Mutating a minibinder against a WXG100 family protein

The target is a WXG100 family type VII secretion target from Brachybacterium phenoliresistens.

Target sequence: MKKGMNPAAVQQMATQISTAGEDVRGKFDGANARIQELDWTGEDADRYRGEFADQIGQLVQQVVQGAQDFSDRAIQNAQQQTDTSSQ

Starting minibinder: MIELLKKIIKILDDQVDYAERALERARYDPDNPTYRRIRRAIRKMRGLARALRRVLDMMEIVEDEYLDDDDDDD

Structure prediction before any mutation:
């Protein structure tokens, strides 16, 4: 199968990536809320959950930001390709 | 970014495994509220991992399209 997306398909995929990144943020918030409610084993479990959730939270923010940045670059590249073709 | 996504997904998978093993050791009744809370948390973590995998899959497709020249193994 030949590889290659036309500029419109790249822009659609980029938009989907950005939208999926926002969905990841929402799902993290939901999971974190449920994990924070888990007070079933004691203080050590709470401490580990807090540290883990904080580290994953930062990584999730990096993913969301990176997905938006990736989407912006892909859209800009597709627009540049269209301009070049119009010459 | 792809390596970051793989790292997060692995961490989440390990956390799910840990939670499932802790649940087995606790031997709660299925009707126990703590058991149900843990099961819900596991389900939410799996949902997050699936959302992250969706982003990863889409990025790999776009990266593969951009790496047509570099897709060689020679």

All structures and outcomes here come from computation, and none is measured.

What happens when the starting binder takes the mutations A26->R and M58->L? The pair is predicted to be beneficial and becomes the running best. In the binder's first helix, R26 forms a salt bridge with target D44, where alanine had no stable contact. In the second helix, L58 keeps methionine's packing on target Q16 and I17 but lets go of M13. The new charge pairing may explain the gain, though neither mutation is tested alone.

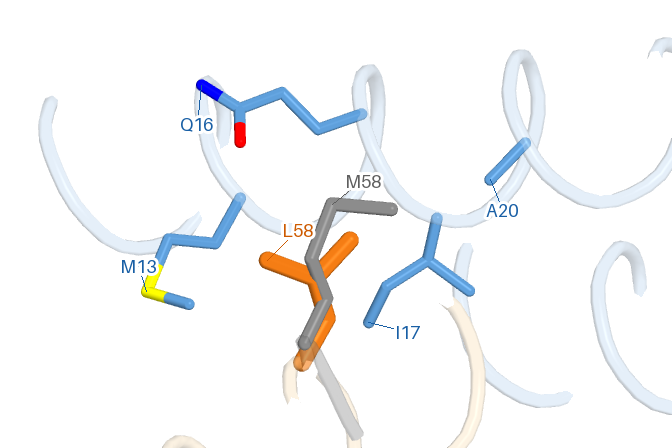
M58->L beside target M13, Q16, I17 and A20, with the old side chain gray, the new one orange and target residues blue. The close-ups each come from a single predicted structure, whose polar contacts are dashed; the text follows the consensus of the predictions, so the two can differ.

How do P33->I and V62->F fare in the second helix? The modelled interface improves, and both are carried forward. Valine 62 reached target M13 and F70, and the larger phenylalanine adds M5, V10 and A74. Since I33 only grazes target D39, the ring's fuller coverage of this hydrophobic patch is the likelier cause.

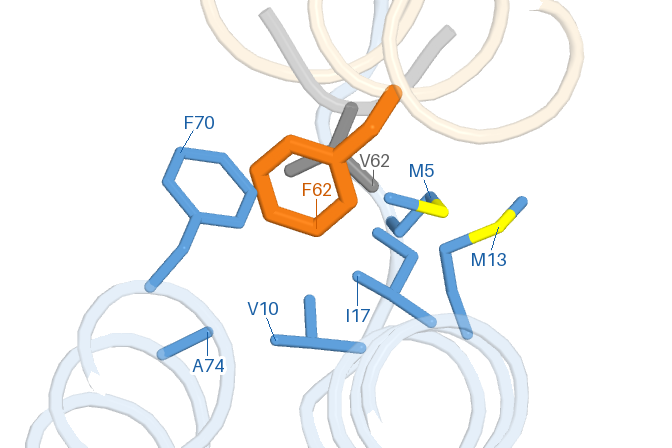
V62->F among target M5, V10, M13, I17, F70 and A74.

What about L4->A, T34->S, I38->G and Y66->V together? The variant is predicted to be neutral, so the running best stays. A4 loses leucine's packing on target L59, Q62 and V63, and G38 hardly reaches target L38 and W40. S34 preserves a hydrogen bond to target D39, while position 66 moves from target V10 to M5. New packing by binder L23 and R26 on target W40 may offset the losses.

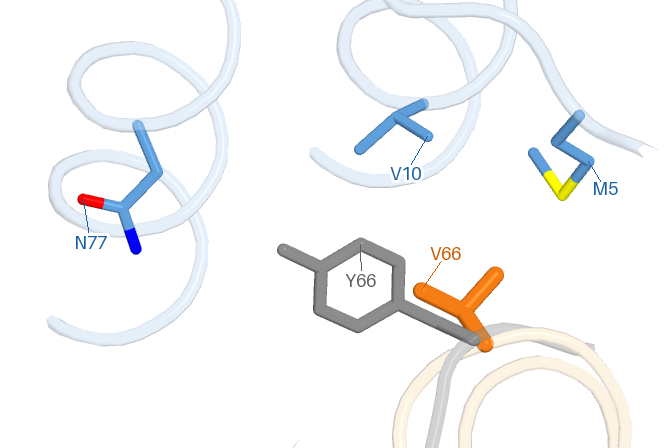
Y66->V near target M5, V10 and N77.

What do I11->L and Q15->R do in the first helix? They are expected to help and join the running best. L11 stays on target I56 but leaves Q55. Glutamine 15 engaged only target Y48. Arginine keeps that packing and backbone hydrogen bond, extends over target E51, F52 and I56, pairs with E51's charge and hydrogen-bonds to Q55. Its long reach plausibly suits this mixed aromatic and polar surface.

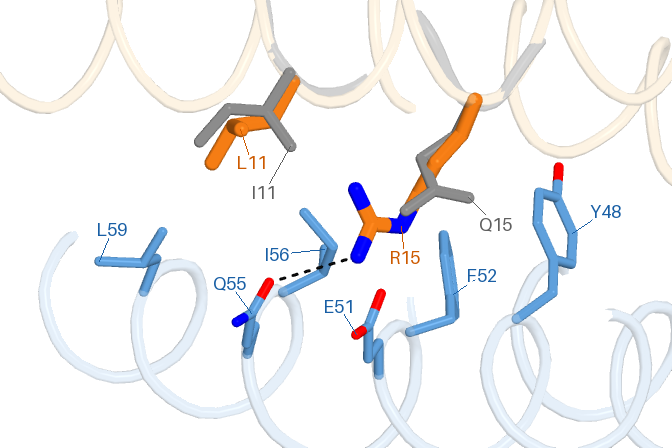
Q15->R and I11->L beside target Y48, E51, F52, Q55, I56 and L59.

Does combining N32->G with Y66->V matter? The predicted effect is neutral, and neither is kept. Binder position 32 lies in a loop and has no lasting target contact either way. V66 gives up tyrosine's hydrogen bond to target N77 but packs on M5 and V10, which suggests that the bond is dispensable.

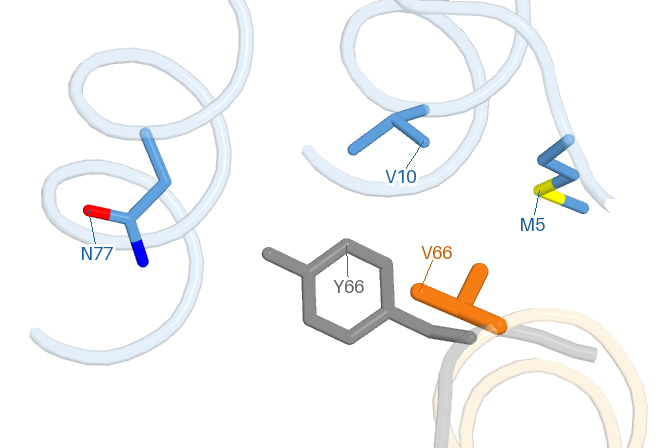
Y66->V with target M5, V10 and N77.

And if Y66->V comes with A19->S? The modelled interface deteriorates. In the first helix, alanine 19 lightly touched target W40 and Y48, whereas serine hydrogen-bonds to Y48. Nearby, binder Y18 loses target W40, and R15 leaves target I56 and rearranges its bonding to Y48. V66 packs only on target M5. Because Y66->V was tolerated in other company, suspicion falls on the serine.

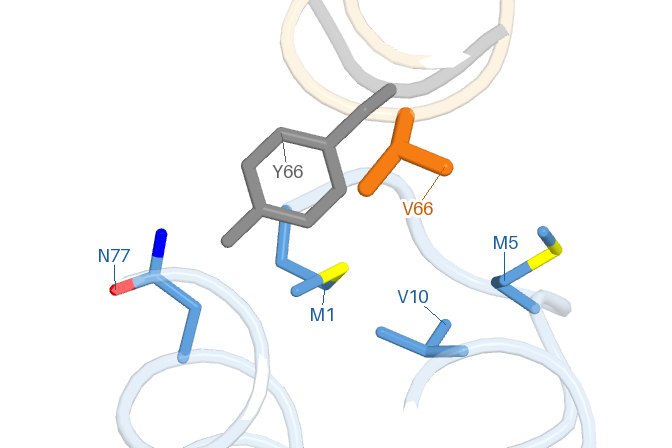
Y66->V near target M1, M5, V10 and N77.

What does R37->K with Y66->V bring? The prediction is essentially unchanged, and the running best stands. In the second helix, K37 preserves arginine's salt bridge with target D39 and adds a hydrogen bond to the backbone of target E37. Either positive side chain seems to serve here. V66 again trades target V10 and N77 for M5.

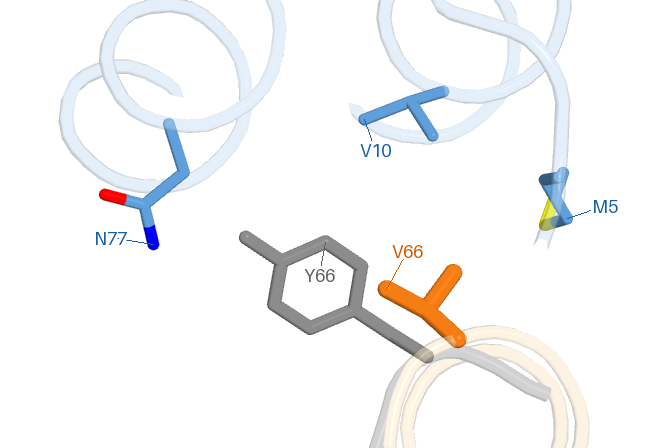
Y66->V beside target M5, V10 and N77.

How does the binder respond to R15->A and R37->L? The pair is predicted to be strongly deleterious. A15 retains only packing on target Y48, abandoning E51, F52, Q55 and I56. L37 cannot form the salt bridge with target D39, and binder T34 loses its hold on D39 too. Two sites weaken at once, so their shares of the damage are unknown.

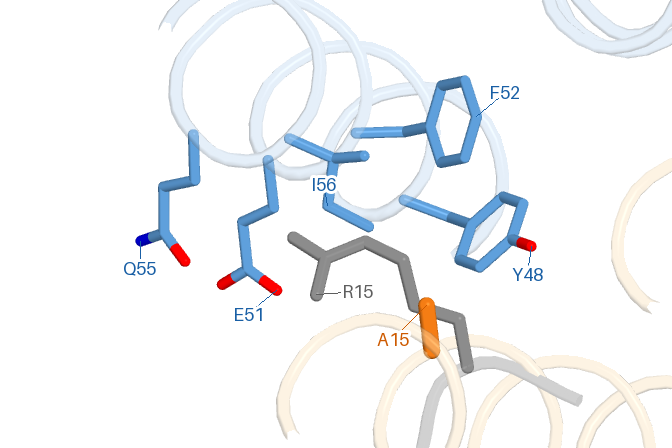
R15->A facing target Y48, E51, F52, Q55 and I56.

What follows from I8->R and K44->G? The variant is predicted to be neutral and is set aside. R8 loses isoleucine's packing on target L59, and G44 gives up most of lysine's contact with target G30, A31 and R34. The binder shifts, bringing its M1 against target D69, F70 and R73, which may compensate.

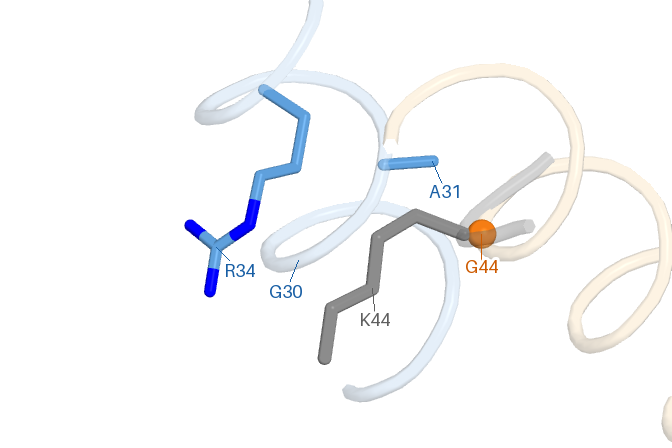
K44->G near target G30, A31 and R34.

What is the effect of L5->V, G47->W, D64->R and Y66->F? The modelled interface improves, making this the running best. W47, in the second helix, packs on target K27, which glycine scarcely reached, and a broad ring suits lysine's hydrocarbon stem. V5 stays on target V63, F66 keeps target V10 without the N77 hydrogen bond, and position 64 remains out of contact. Tryptophan is a plausible contributor, but its effect is not isolated.

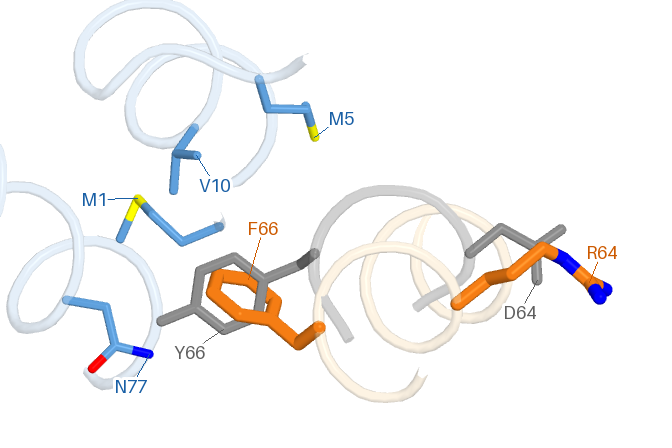
Y66->F and D64->R, shown with target M1, M5, V10 and N77.

How do A19->S and F66->V affect this design? They are expected to hurt. S19 again hydrogen-bonds to target Y48, while V66 only brushes target V10, where phenylalanine packed. Binder L11 also loses target I56, and binder T34 loses target D39. The added hydrogen bond is apparently no guarantee of a better interface.

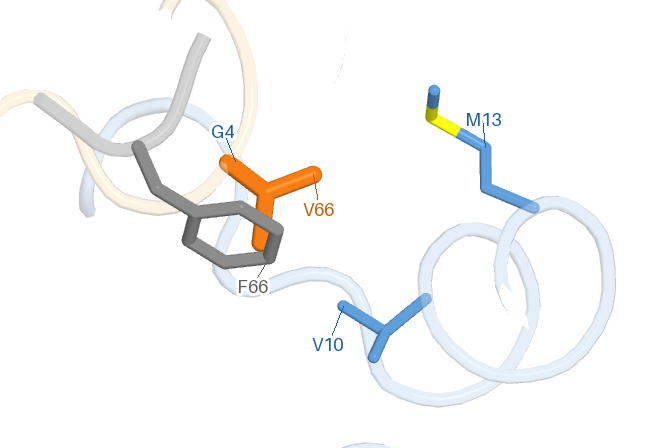
F66->V near target G4, V10 and M13, with the old binder overlaid on the new pose.

What if A19->S is paired with I8->L? This variant is predicted to be deleterious. L8 remains on hydrophobic ground, keeping target L59 and V60 and exchanging V63 for I56. S19 bonds to target Y48 as binder R15 loses its backbone hydrogen bond to that residue, so serine may be disturbing its neighbors.

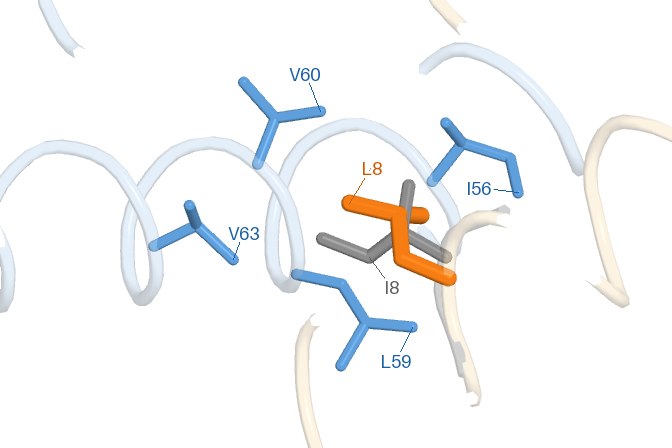
I8->L among target I56, L59, V60 and V63.

Where does A19->S with R54->H lead? The modelled interface deteriorates sharply. In the second helix, H54 loses most of arginine's packing on target A20. S19 again bonds to target Y48, and R15 again loses its backbone bond there. Every variant carrying S19 fares worse, which implicates the serine, although the contacts do not explain the size of this drop.

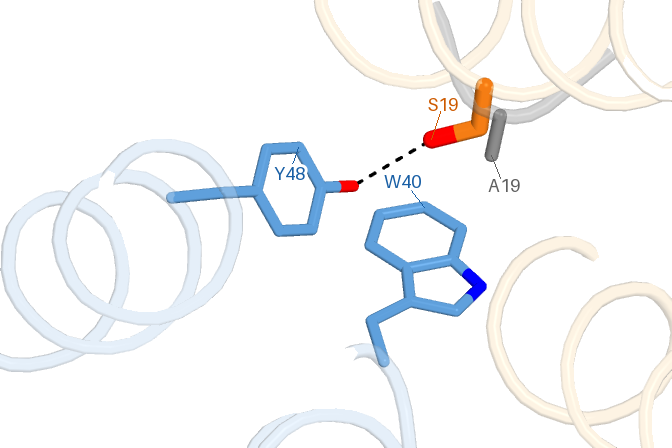
A19->S beside target W40 and Y48.

Do R54->D and D70->L make a difference? They are predicted to be neutral and are not kept. D54 leaves target A20 and puts a negative charge near target D23, normally an unfavorable arrangement, while binder A51 gains packing on D23. Position 70, in the binder's tail, has no steady contact before or after. Arginine 54 appears to be replaceable.

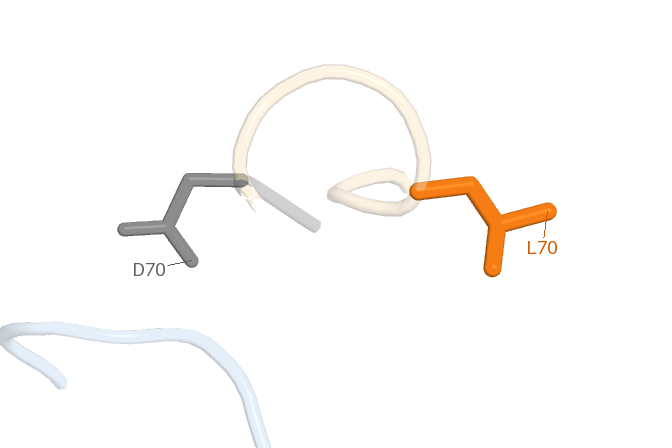
D70->L, with the old binder overlaid on the new pose and no target residue close enough to draw.

What comes of Y18->E and R26->Q in the first helix? They are expected to hurt badly. Tyrosine 18 packed on target W40 and Y48, and glutamate holds neither. R26, by now only skimming target W40, gives way to a glutamine with no stable contact. Binder R15 also loses some contact with target Y48 and E51. A shorter, acidic side chain at 18 probably suits this aromatic surface poorly.

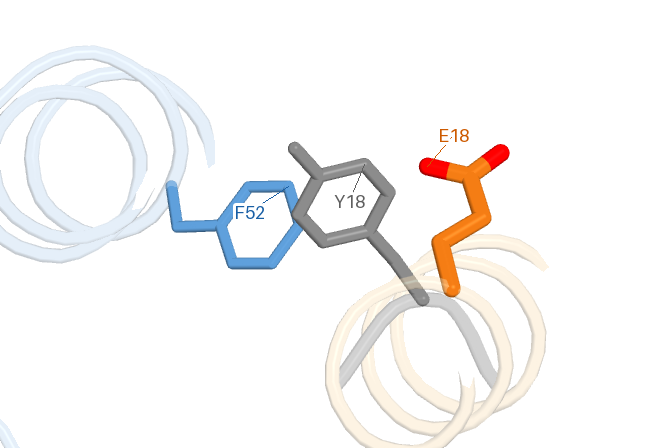
Y18->E with target F52, the old binder overlaid on the new pose.

How about Y18->R together with I8->L? The predicted result is neutral, leaving the running best in place. R18 loses target W40 but still packs on Y48, suggesting that a long side chain can stand in for the ring. L8 again swaps target V63 for I56, and its tolerance here further implicates S19 in their earlier pairing.

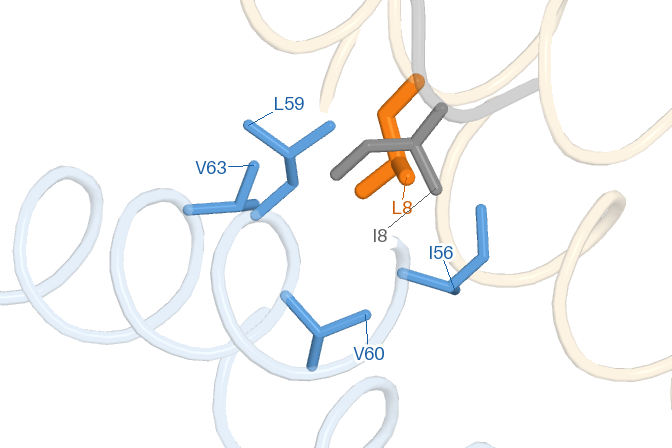
I8->L against target I56, L59, V60 and V63.

What results from M1->H, I38->Y, M59->V and I61->T? The set is predicted to be highly deleterious. At the binder's tip, H1 loses methionine's packing on target V63, G66 and A67. Y38 moves from target W40 to L38, and binder T34 loses target D39. V59 keeps target I17 and F70, and T61 keeps M13. The changes at 1 and 38 are the most visible, but no single mutation can be blamed.

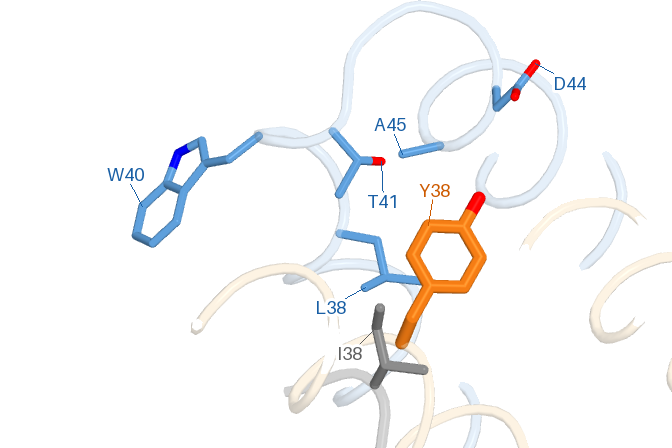
I38->Y near target L38, W40, T41, D44 and A45.

What happens with R15->H and E63->L? The modelled interface holds about level, and neither is adopted. H15 lacks the salt bridge with target E51 but keeps a backbone hydrogen bond to Y48 and packs on Y48, E51, F52 and I56. L63 loses glutamate's contact with target F70. Set beside the alanine variant, this suggests that coverage matters more than charge at 15.

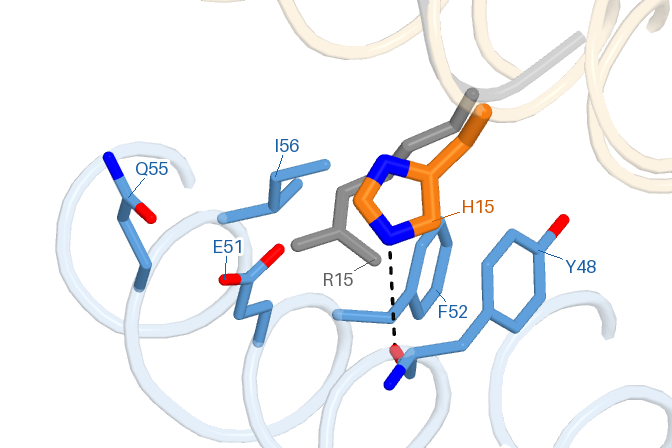
R15->H beside target Y48, E51, F52, Q55 and I56.

How does the design fare with L4->G and F66->L? The pair is expected to hurt. G4 loses leucine's packing on target L59, Q62 and V63, while L66 keeps target V10 and adds M5. Alanine at 4 lost the same contacts in a neutral variant, so glycine's tendency to loosen a helix may matter, as may the missing ring at 66.

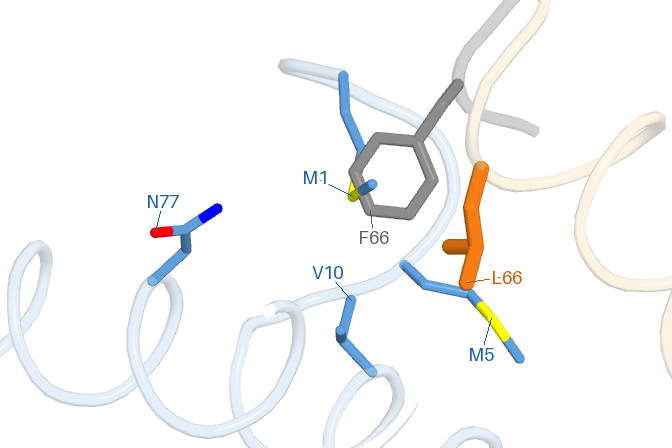
F66->L near target M1, M5, V10 and N77.

The overall best design carries L5->V, I11->L, Q15->R, A26->R, P33->I, G47->W, M58->L, V62->F, D64->R and Y66->F. It is predicted to be far better than the start, with a confidently modelled interface.

Final minibinder: MIELVKKIIKLLDDRVDYAERALERRRYDPDNITYRRIRRAIRKMRWLARALRRVLDLMEIFEREFLDDDDDDD

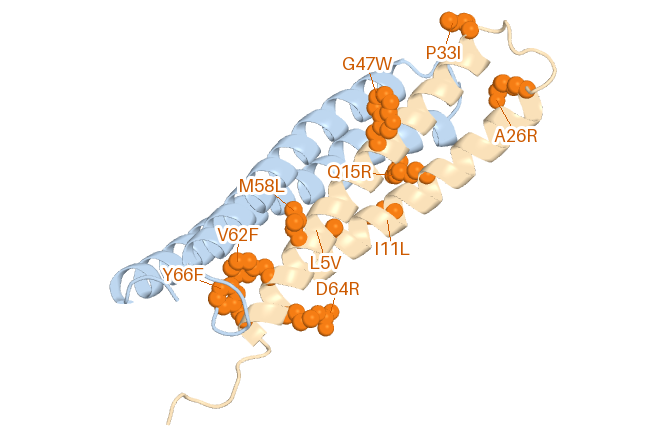
The final complex, with the target pale blue, the binder pale orange and side chains that differ from the start as orange spheres.

So what does this target want from a binder? The predictions favor two helices with extensive hydrophobic contact. In the second, binder F62 covers target V10, M13, I17, F70 and A74, flanked by L58, M59 and F66, while binder W47 and L48 lie against target K27. At the other end of the binder's fold from F62, I38 rests on target W40, and a positive residue at 37 pairs with target D39. Binder M1, L4 and I8 cover the stretch from target L59 to A67.

Around target Y48, the predictions favor a large side chain at binder position 15 (arginine or histidine), tyrosine or arginine at 18, and alanine at 19. They argue most consistently against serine at 19, despite its hydrogen bond. With less certainty, because the mutations came in groups, they also disfavor alanine at 15, glutamate at 18, loss of charge at 37, glycine at 4, and the set that replaces M1 and I38.